Designing a minibinder against a bacterial chemotaxis transducer

The target is a bacterial methyl-accepting chemotaxis sensory transducer, or possibly one domain of it. Its site combines a strand, a hydrophobic helical surface and neighbouring loops.

Target sequence: MEVTGEIKFTLLSQTDTEVTAEMPVQKGILNPFGIVHAGAMLWFADVAASVLVIGKTMPTEGMQGFPLAINLNANFTGNNKTGKFLAKSEFIKKGKTVSVVRTQVTDTDGKIIADVTTNHLLSS

The starting binder has 92 residues and meets this site with helices 3 and 4.

Starting sequence: SIIPRREFEEWKEKALRAESVEEKLEAVRELYRKAGGRNPEFGAELESAIKRLEALDRLAEKYRDEPLRLTEPRVFARAVIFNVANAYEELQ

A model of the two together, with the target as the first chain:
């Protein structure tokens, strides 16, 4: 038996120091009880952080030079059954070989849903 | 200036509304033909954006039948549009 699903979100803005994105509550991120999966929140935060870390890096097949997430820490402090989530990713440290990014996920009212710290290693 | 702000904002709205990588690539190519020669620094940013979008378009085409693997090319293509907009604001 094969299980399938899609997660859709939108990048809202990007600068050299910040990325923002949104993800609506949608069927593809709900568990059987109608609650948003923590794993979907992690994926949302990780993609936003990766966009920030990648910046203007040239895309290649196999994504040579694509940052490798080597550590992730998350605190889940809320959940919503409707509306949308907003992610804001910022560098805690932009290093030569390791970057540390903090991504805060909120709802549209500013309620904190998740706070995620990721470490990214640039591969050669 | 490179092009009038109203004209740039209309371009940006169209480019962000485009869903496919290919549509975004064509939007940047159109901007390059119109404004790429007016400011060498902006022209260079547009050339870089075009090359990045061309690479993303090849990835999206190669993995068209495996959408879960490639949902990210469209996210990065949108990021390229923001890179162009940031360059416009910086060089304005």
């Amino acid at each position: 038996m094969e299980v399938t699903g899609e997660i859709k979100f939108t990048l809202l803005s990007q600068t050299d120091t910040e990325v923002t994105a949104e993800m609506p509550v949608q069927k593809g991120i709900l568990n059987p009880f109608g609650i948003v999966h923590a794993g979907a929140m992690l994926w949302f935060a990780d993609v936003a952080a990766s966009v920030l870390v990648i910046g203007k890096t040239m895309p290649t097949e196999g994504m040579q030079g694509f940052p490798l997430a080597i550590n992730l820490n998350a605190n889940f402090t809320g959940n919503n059954k409707t509306g949308k989530f907003l992610a804001k990713s910022e560098f805690i440290k932009k290093g030569k070989t390791v970057s540390v990014v903090r991504t805060q996920v909120t709802d549209t009212d500013g309620k904190i849903i998740a706070d995620v710290t990721t470490n990214h290693l640039l591969s050669s | 200036s490179i092009i009038p702000r109203r004209e740039f904002e209309e371009w940006k709205e169209k480019a962000l509304r485009a869903e496919s990588v290919e549509e975004k690539l064509e939007a940047v190519r159109e901007l390059y033909r119109k404004a790429g020669g007016r400011n060498p620094e902006f022209g260079a940013e547009l050339e870089s954006a075009i090359k990045r979008l061309e690479a993303l378009d090849r990835l999206a085409e190669k993995y068209r039948d495996e959408p879960l693997r490639l949902t990210e090319p469209r996210v990065f293509a949108r990021a390229v549009i923001f890179n162009v907009a940031n360059a416009y604001e910086e060089l304005q």

Every structure and binding verdict here comes from prediction, not measurement. Each mutant is built on and compared with the reference, the best design so far.

1. Problem: Binder K62 in helix 3 forms a salt bridge with target E61, and F82 in helix 4 rests on target strand residues L11, L12 and S13. What does K62A+F82Y do to predicted affinity? Solution: It reduces it sharply, and the reference stays. No reliable pose emerges. The added hydroxyl may fit poorly against the strand, but neither swap is tested alone.

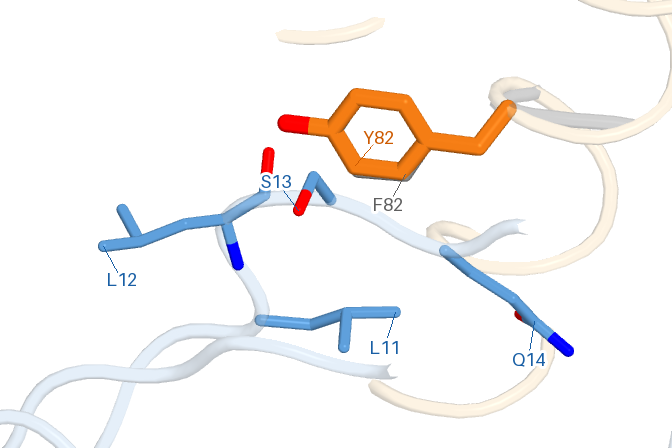
F82Y overlaid on the reference pose near target L11, L12, S13 and Q14, with the old side chain gray, the new one orange and target residues blue. These views use one predicted model apiece and draw its polar contacts as dashes; only those that persist from model to model count as bonds in the text.

2. Problem: Binder Y32 in helix 2 has no steady target contact, while L68 in helix 4 leans on target E6. Is the target predicted to be bound less tightly after Y32H+L68M? Solution: No, about equally tightly, so neither swap is kept. H32 remains unengaged and M68 meets target W43, perhaps trading one modest contact for another.

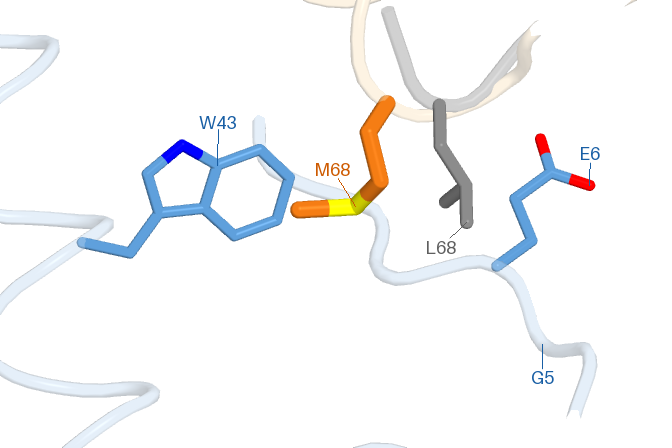
L68M beside target G5, E6 and W43.

3. Problem: In binder helix 3, A55 touches target P59 and K62 pairs with target E61. Is A55S+K62N likely to gain or lose affinity? Solution: Likely neither; predicted affinity holds, as does the reference. S55 hydrogen-bonds to the target's P59 backbone, N62 only grazes target E61, and binder L68 leaves target E6. The salt bridge seems dispensable, unless the new bond compensates.

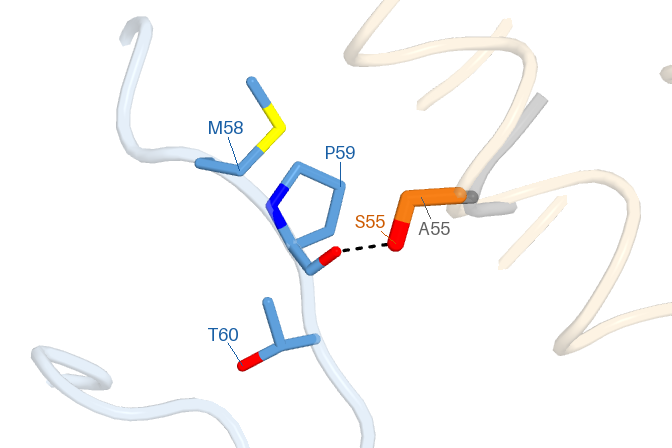
A55S beside target M58, P59 and T60.

4. Problem: In binder helix 3, E45 forms a salt bridge with target K56, and R52 lies along target K56, M58 and P59. What is the expected affinity change for E45D+R52E? Solution: A large decrease, and the mutant is dropped. With no dependable pose, we can only suspect that the shorter side chains lose their hold on this loop.

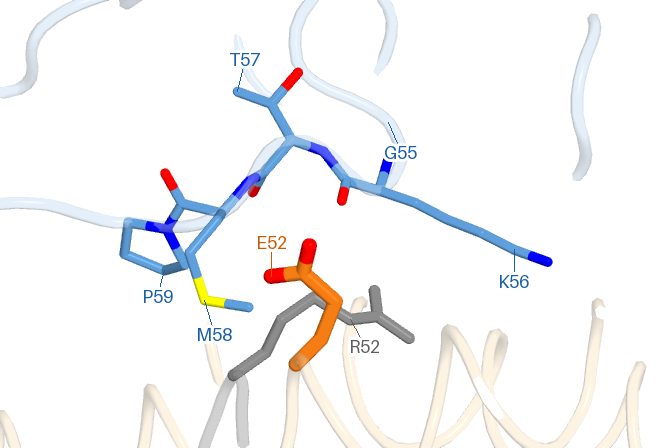
R52E overlaid on the reference pose, along target G55 to P59.

5. Problem: Binder E45 pairs with target K56, while E72 in helix 4 brushes target W43 and V47. What consequence does E45Q+E72K have for modelled binding? Solution: Essentially none, and the reference stands. Q45 loses the salt bridge, while K72 makes one with target D46 and rests on target V47. Binder P67, L68 and T71 also gain contacts, so gains and losses may cancel.

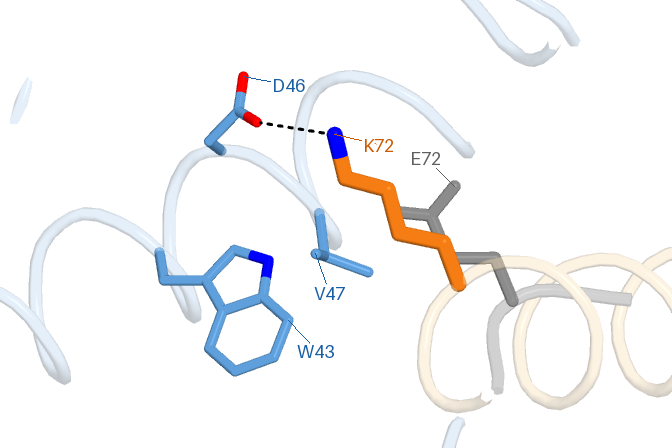
E72K beside target W43, D46 and V47.

6. Problem: Binder R52 lies against target K56, M58 and P59. What does R52E alone do to predicted affinity? Solution: It reduces it greatly and is not kept. No trustworthy pose remains. This swap could account for mutant 4 by itself, possibly because this reference relies on arginine's long reach across the loop.

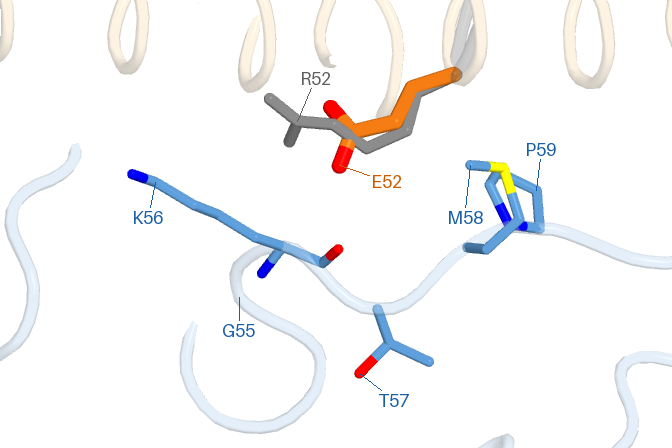
The lone R52E swap overlaid on the reference pose, near target K56, M58 and P59.

7. Problem: Binder L68, early in helix 4, presses on target E6. Is the target expected to be bound less tightly after L68G? Solution: No, more tightly, and this mutant becomes the reference. G68 only skims target G5, E6 and W43, but binder T71 now rests on that tryptophan and binder E72 hydrogen-bonds to it. Removing the side chain plausibly lets the helix settle, even though binder E19 approaches the like-charged target E6.

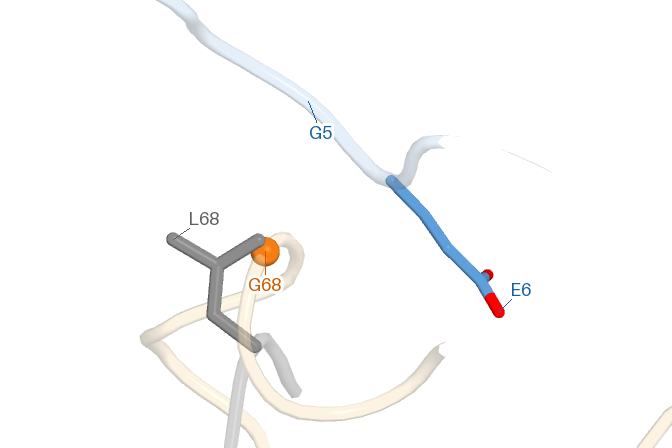
L68G beside target G5 and E6.

8. Problem: Binder K51 in helix 3 grazes target T60, and L70 in helix 4 grazes target E6. Is K51M+L70F likely to gain or lose affinity? Solution: It is predicted to lose affinity and is set aside. M51 meets target M58, F70 hardly reaches target W43, and the pose shifts. Helix 3 gains contact with target P59, but binder T71 loses its hydrogen bond to the target's I7 backbone, and binder E19 its salt bridge with target K8. That appears a poor exchange.

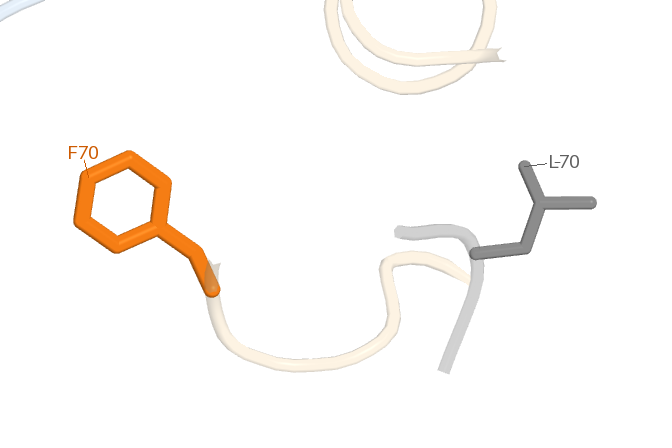
L70F with the old binder overlaid on the new pose, and no target residue near enough to draw.

9. Problem: Binder R52 now touches target K56 and M58, while D65, in a binder loop, has no steady target partner. What is the expected affinity change for R52E+D65N? Solution: An increase, and both swaps join L68G in the reference. E52 hydrogen-bonds to the target's M58 backbone and lies against target M58 and T60; N65 stays unengaged. Binder V80 gains target M58, and binder F82 and N83 gain target Q14, although salt bridges to target K56 and E6 go. Why the contrast with mutant 6? L68G may have reseated the binder so that glutamate fits, though D65N could also contribute.

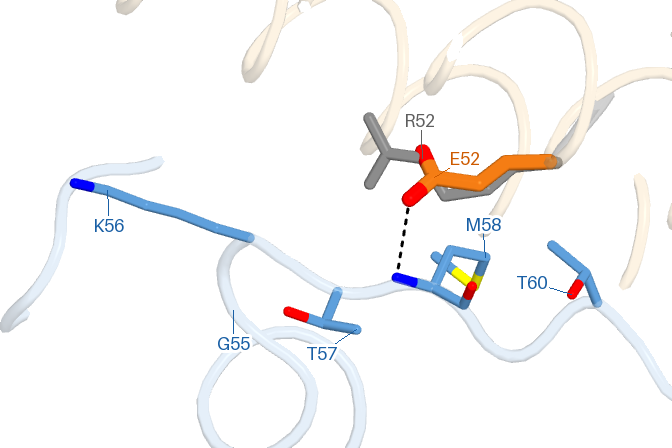
R52E beside target K56, M58 and T60.

10. Problem: Binder A55 touches target T60, and E90 in helix 4 pairs with target K56 while close to the acidic target D16. What consequence does A55L+E90K have for predicted binding? Solution: It becomes weaker, so the reference stays. L55 reaches target T60 and M63, and binder F76 gains target I54. K90 pairs with target D16 but sits near the positive target K56. That repulsion, or leucine's bulk, may outweigh the added contacts.

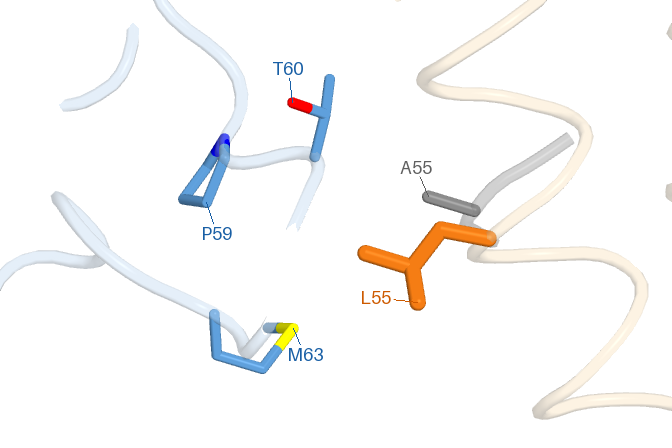
A55L beside target P59, T60 and M63.

11. Problem: In binder helix 4, V75 nestles among target F9, L11 and V47. Binder N83 touches target K56 and hydrogen-bonds to the target's Q14 and G55 backbone. What does V75I+N83Q do to computed affinity? Solution: It reduces it steeply, and both swaps are discarded. I75 loses target L11, and Q83 loses the bond to target G55. Each side chain grows by just one carbon, suggesting a close fit at one or both positions.

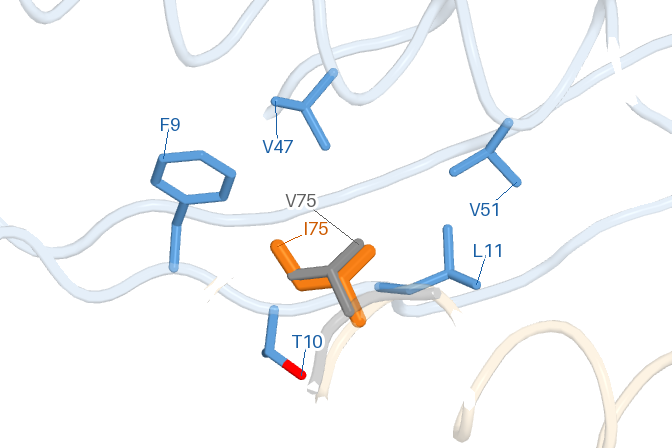
V75I among target F9, L11, V47 and V51.

12. Problem: Binder E72 hydrogen-bonds to target W43 and touches target V47, while binder V75 meets target F9, L11 and V47. Is the target predicted to be bound less tightly after E72I+V75W? Solution: Yes, far less tightly, and the reference is retained. The binder cannot be placed reliably. Isoleucine's side chain cannot hydrogen-bond, and tryptophan may overfill valine's space.

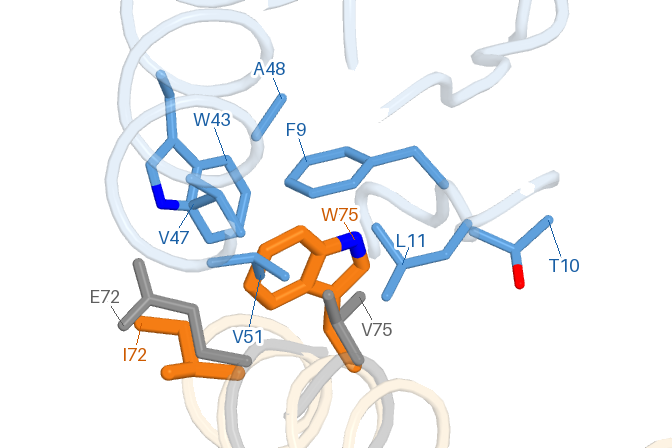
V75W and E72I overlaid on the reference pose, among target F9, L11, W43 and V47.

13. Problem: In binder helix 4, F76 sits against target V51, M58 and F66, and F82 covers target L11 through Q14. Is F76L+F82H likely to gain or lose affinity? Solution: A heavy loss is predicted, so both phenylalanines stay. No convincing pose is found. Smaller leucine and more polar histidine probably cover these surfaces less well, though their effects cannot be separated.

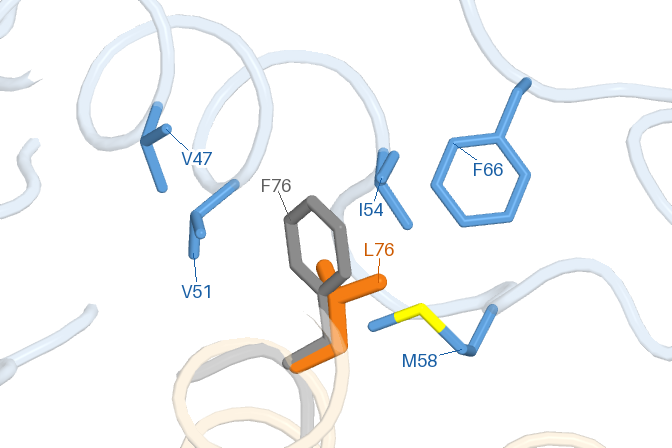
F76L overlaid on the reference pose, among target V47, V51, I54, M58 and F66.

14. Problem: Binder E52 hydrogen-bonds to the target's M58 backbone. Binder T71 does likewise at target I7 and touches target F9 and W43. What is the expected affinity change for E52D+T71S? Solution: A large decrease, leaving the reference in place. The pose is uncertain, but aspartate may fall short of the backbone, and serine lacks a methyl group to set against the aromatic rings.

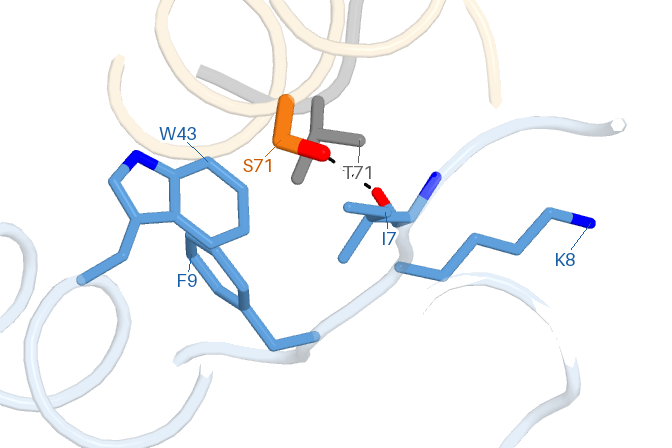
T71S beside target I7, K8, F9 and W43.

15. Problem: Binder A55 touches target T60, while R78 in helix 4 lies on target L11 and hydrogen-bonds to its backbone. What consequence does A55L+R78F have for modelled binding? Solution: It becomes much weaker, and neither swap survives. There is no dependable pose. Phenylalanine's ring cannot supply the hydrogen bond, but A55L, also present in mutant 10, may share the blame.

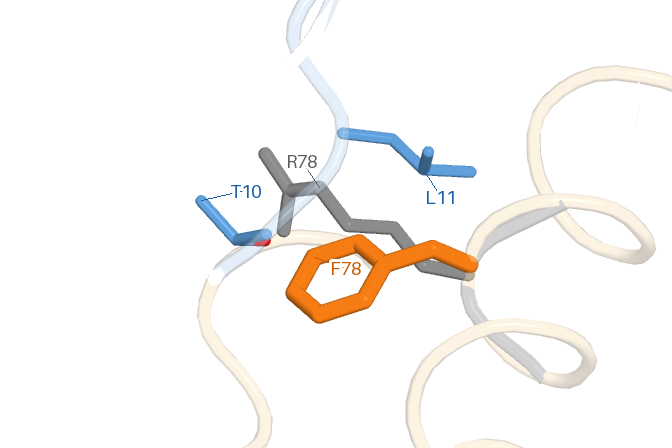
R78F overlaid on the reference pose, beside target T10 and L11.

16. Problem: Binder R78 holds target L11 through packing and a backbone hydrogen bond, while Y88, also in helix 4, has no steady target contact. What does R78K+Y88W do to predicted affinity? Solution: It raises it, making this mutant the reference. K78 keeps both interactions and adds a hydrogen bond to target T10. That bond may help, but W88, though unengaged, cannot be ruled out.

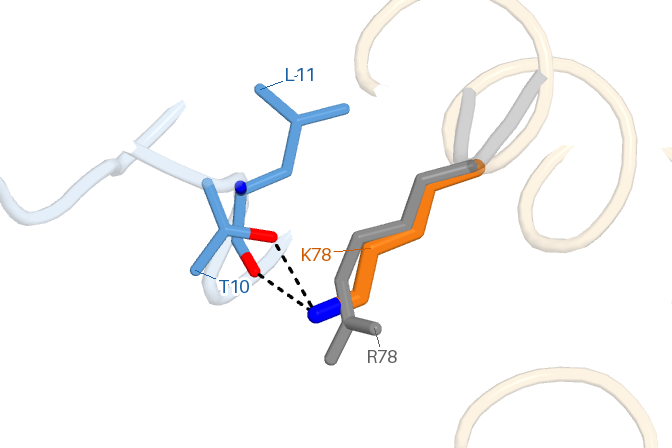
R78K beside target T10 and L11.

The best design overall is mutant 16, which carries R52E+D65N+L68G+R78K+Y88W. Its interface is modelled with confidence, and it is predicted to bind far better than the start.

Final sequence: SIIPRREFEEWKEKALRAESVEEKLEAVRELYRKAGGRNPEFGAELESAIKELEALDRLAEKYRNEPGRLTEPRVFAKAVIFNVANAWEELQ

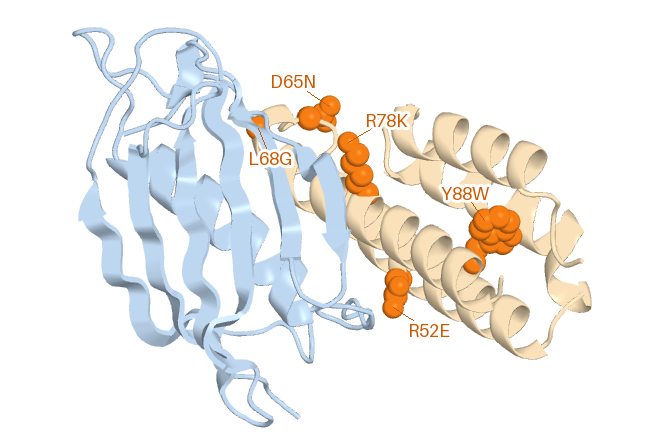
The final complex, with the target pale blue, the binder pale orange and side chains that differ from the start as orange spheres.

What, then, does this target want? The predictions favor an interface carried by binder helix 4. Its hydrophobic centre is a compact V75 against target F9, L11 and V47, with F76 against target V47, V51, M58 and F66, V80 on target M58, and F82 along the strand.

Around that centre, they favor polar side chains of suitable length, often reaching the target's backbone. Binder T71 bonds to target I7, E72 to target W43, K78 to target T10 and L11, N83 to target Q14 and G55, and N86 to target Q14. They also favor glycine at binder position 68, a small residue at 55 and, tentatively, an acid at 90. Glutamate at binder position 52 is favored only in designs that also carry G68 and N65.

The predictions argue against enlarging binder positions 55, 75 or 83, shortening 52 or 71, replacing either interface phenylalanine, or putting hydrophobic residues at 72 or 78. Most of these warnings come from paired swaps, so each is firmer for the pair than for either position alone.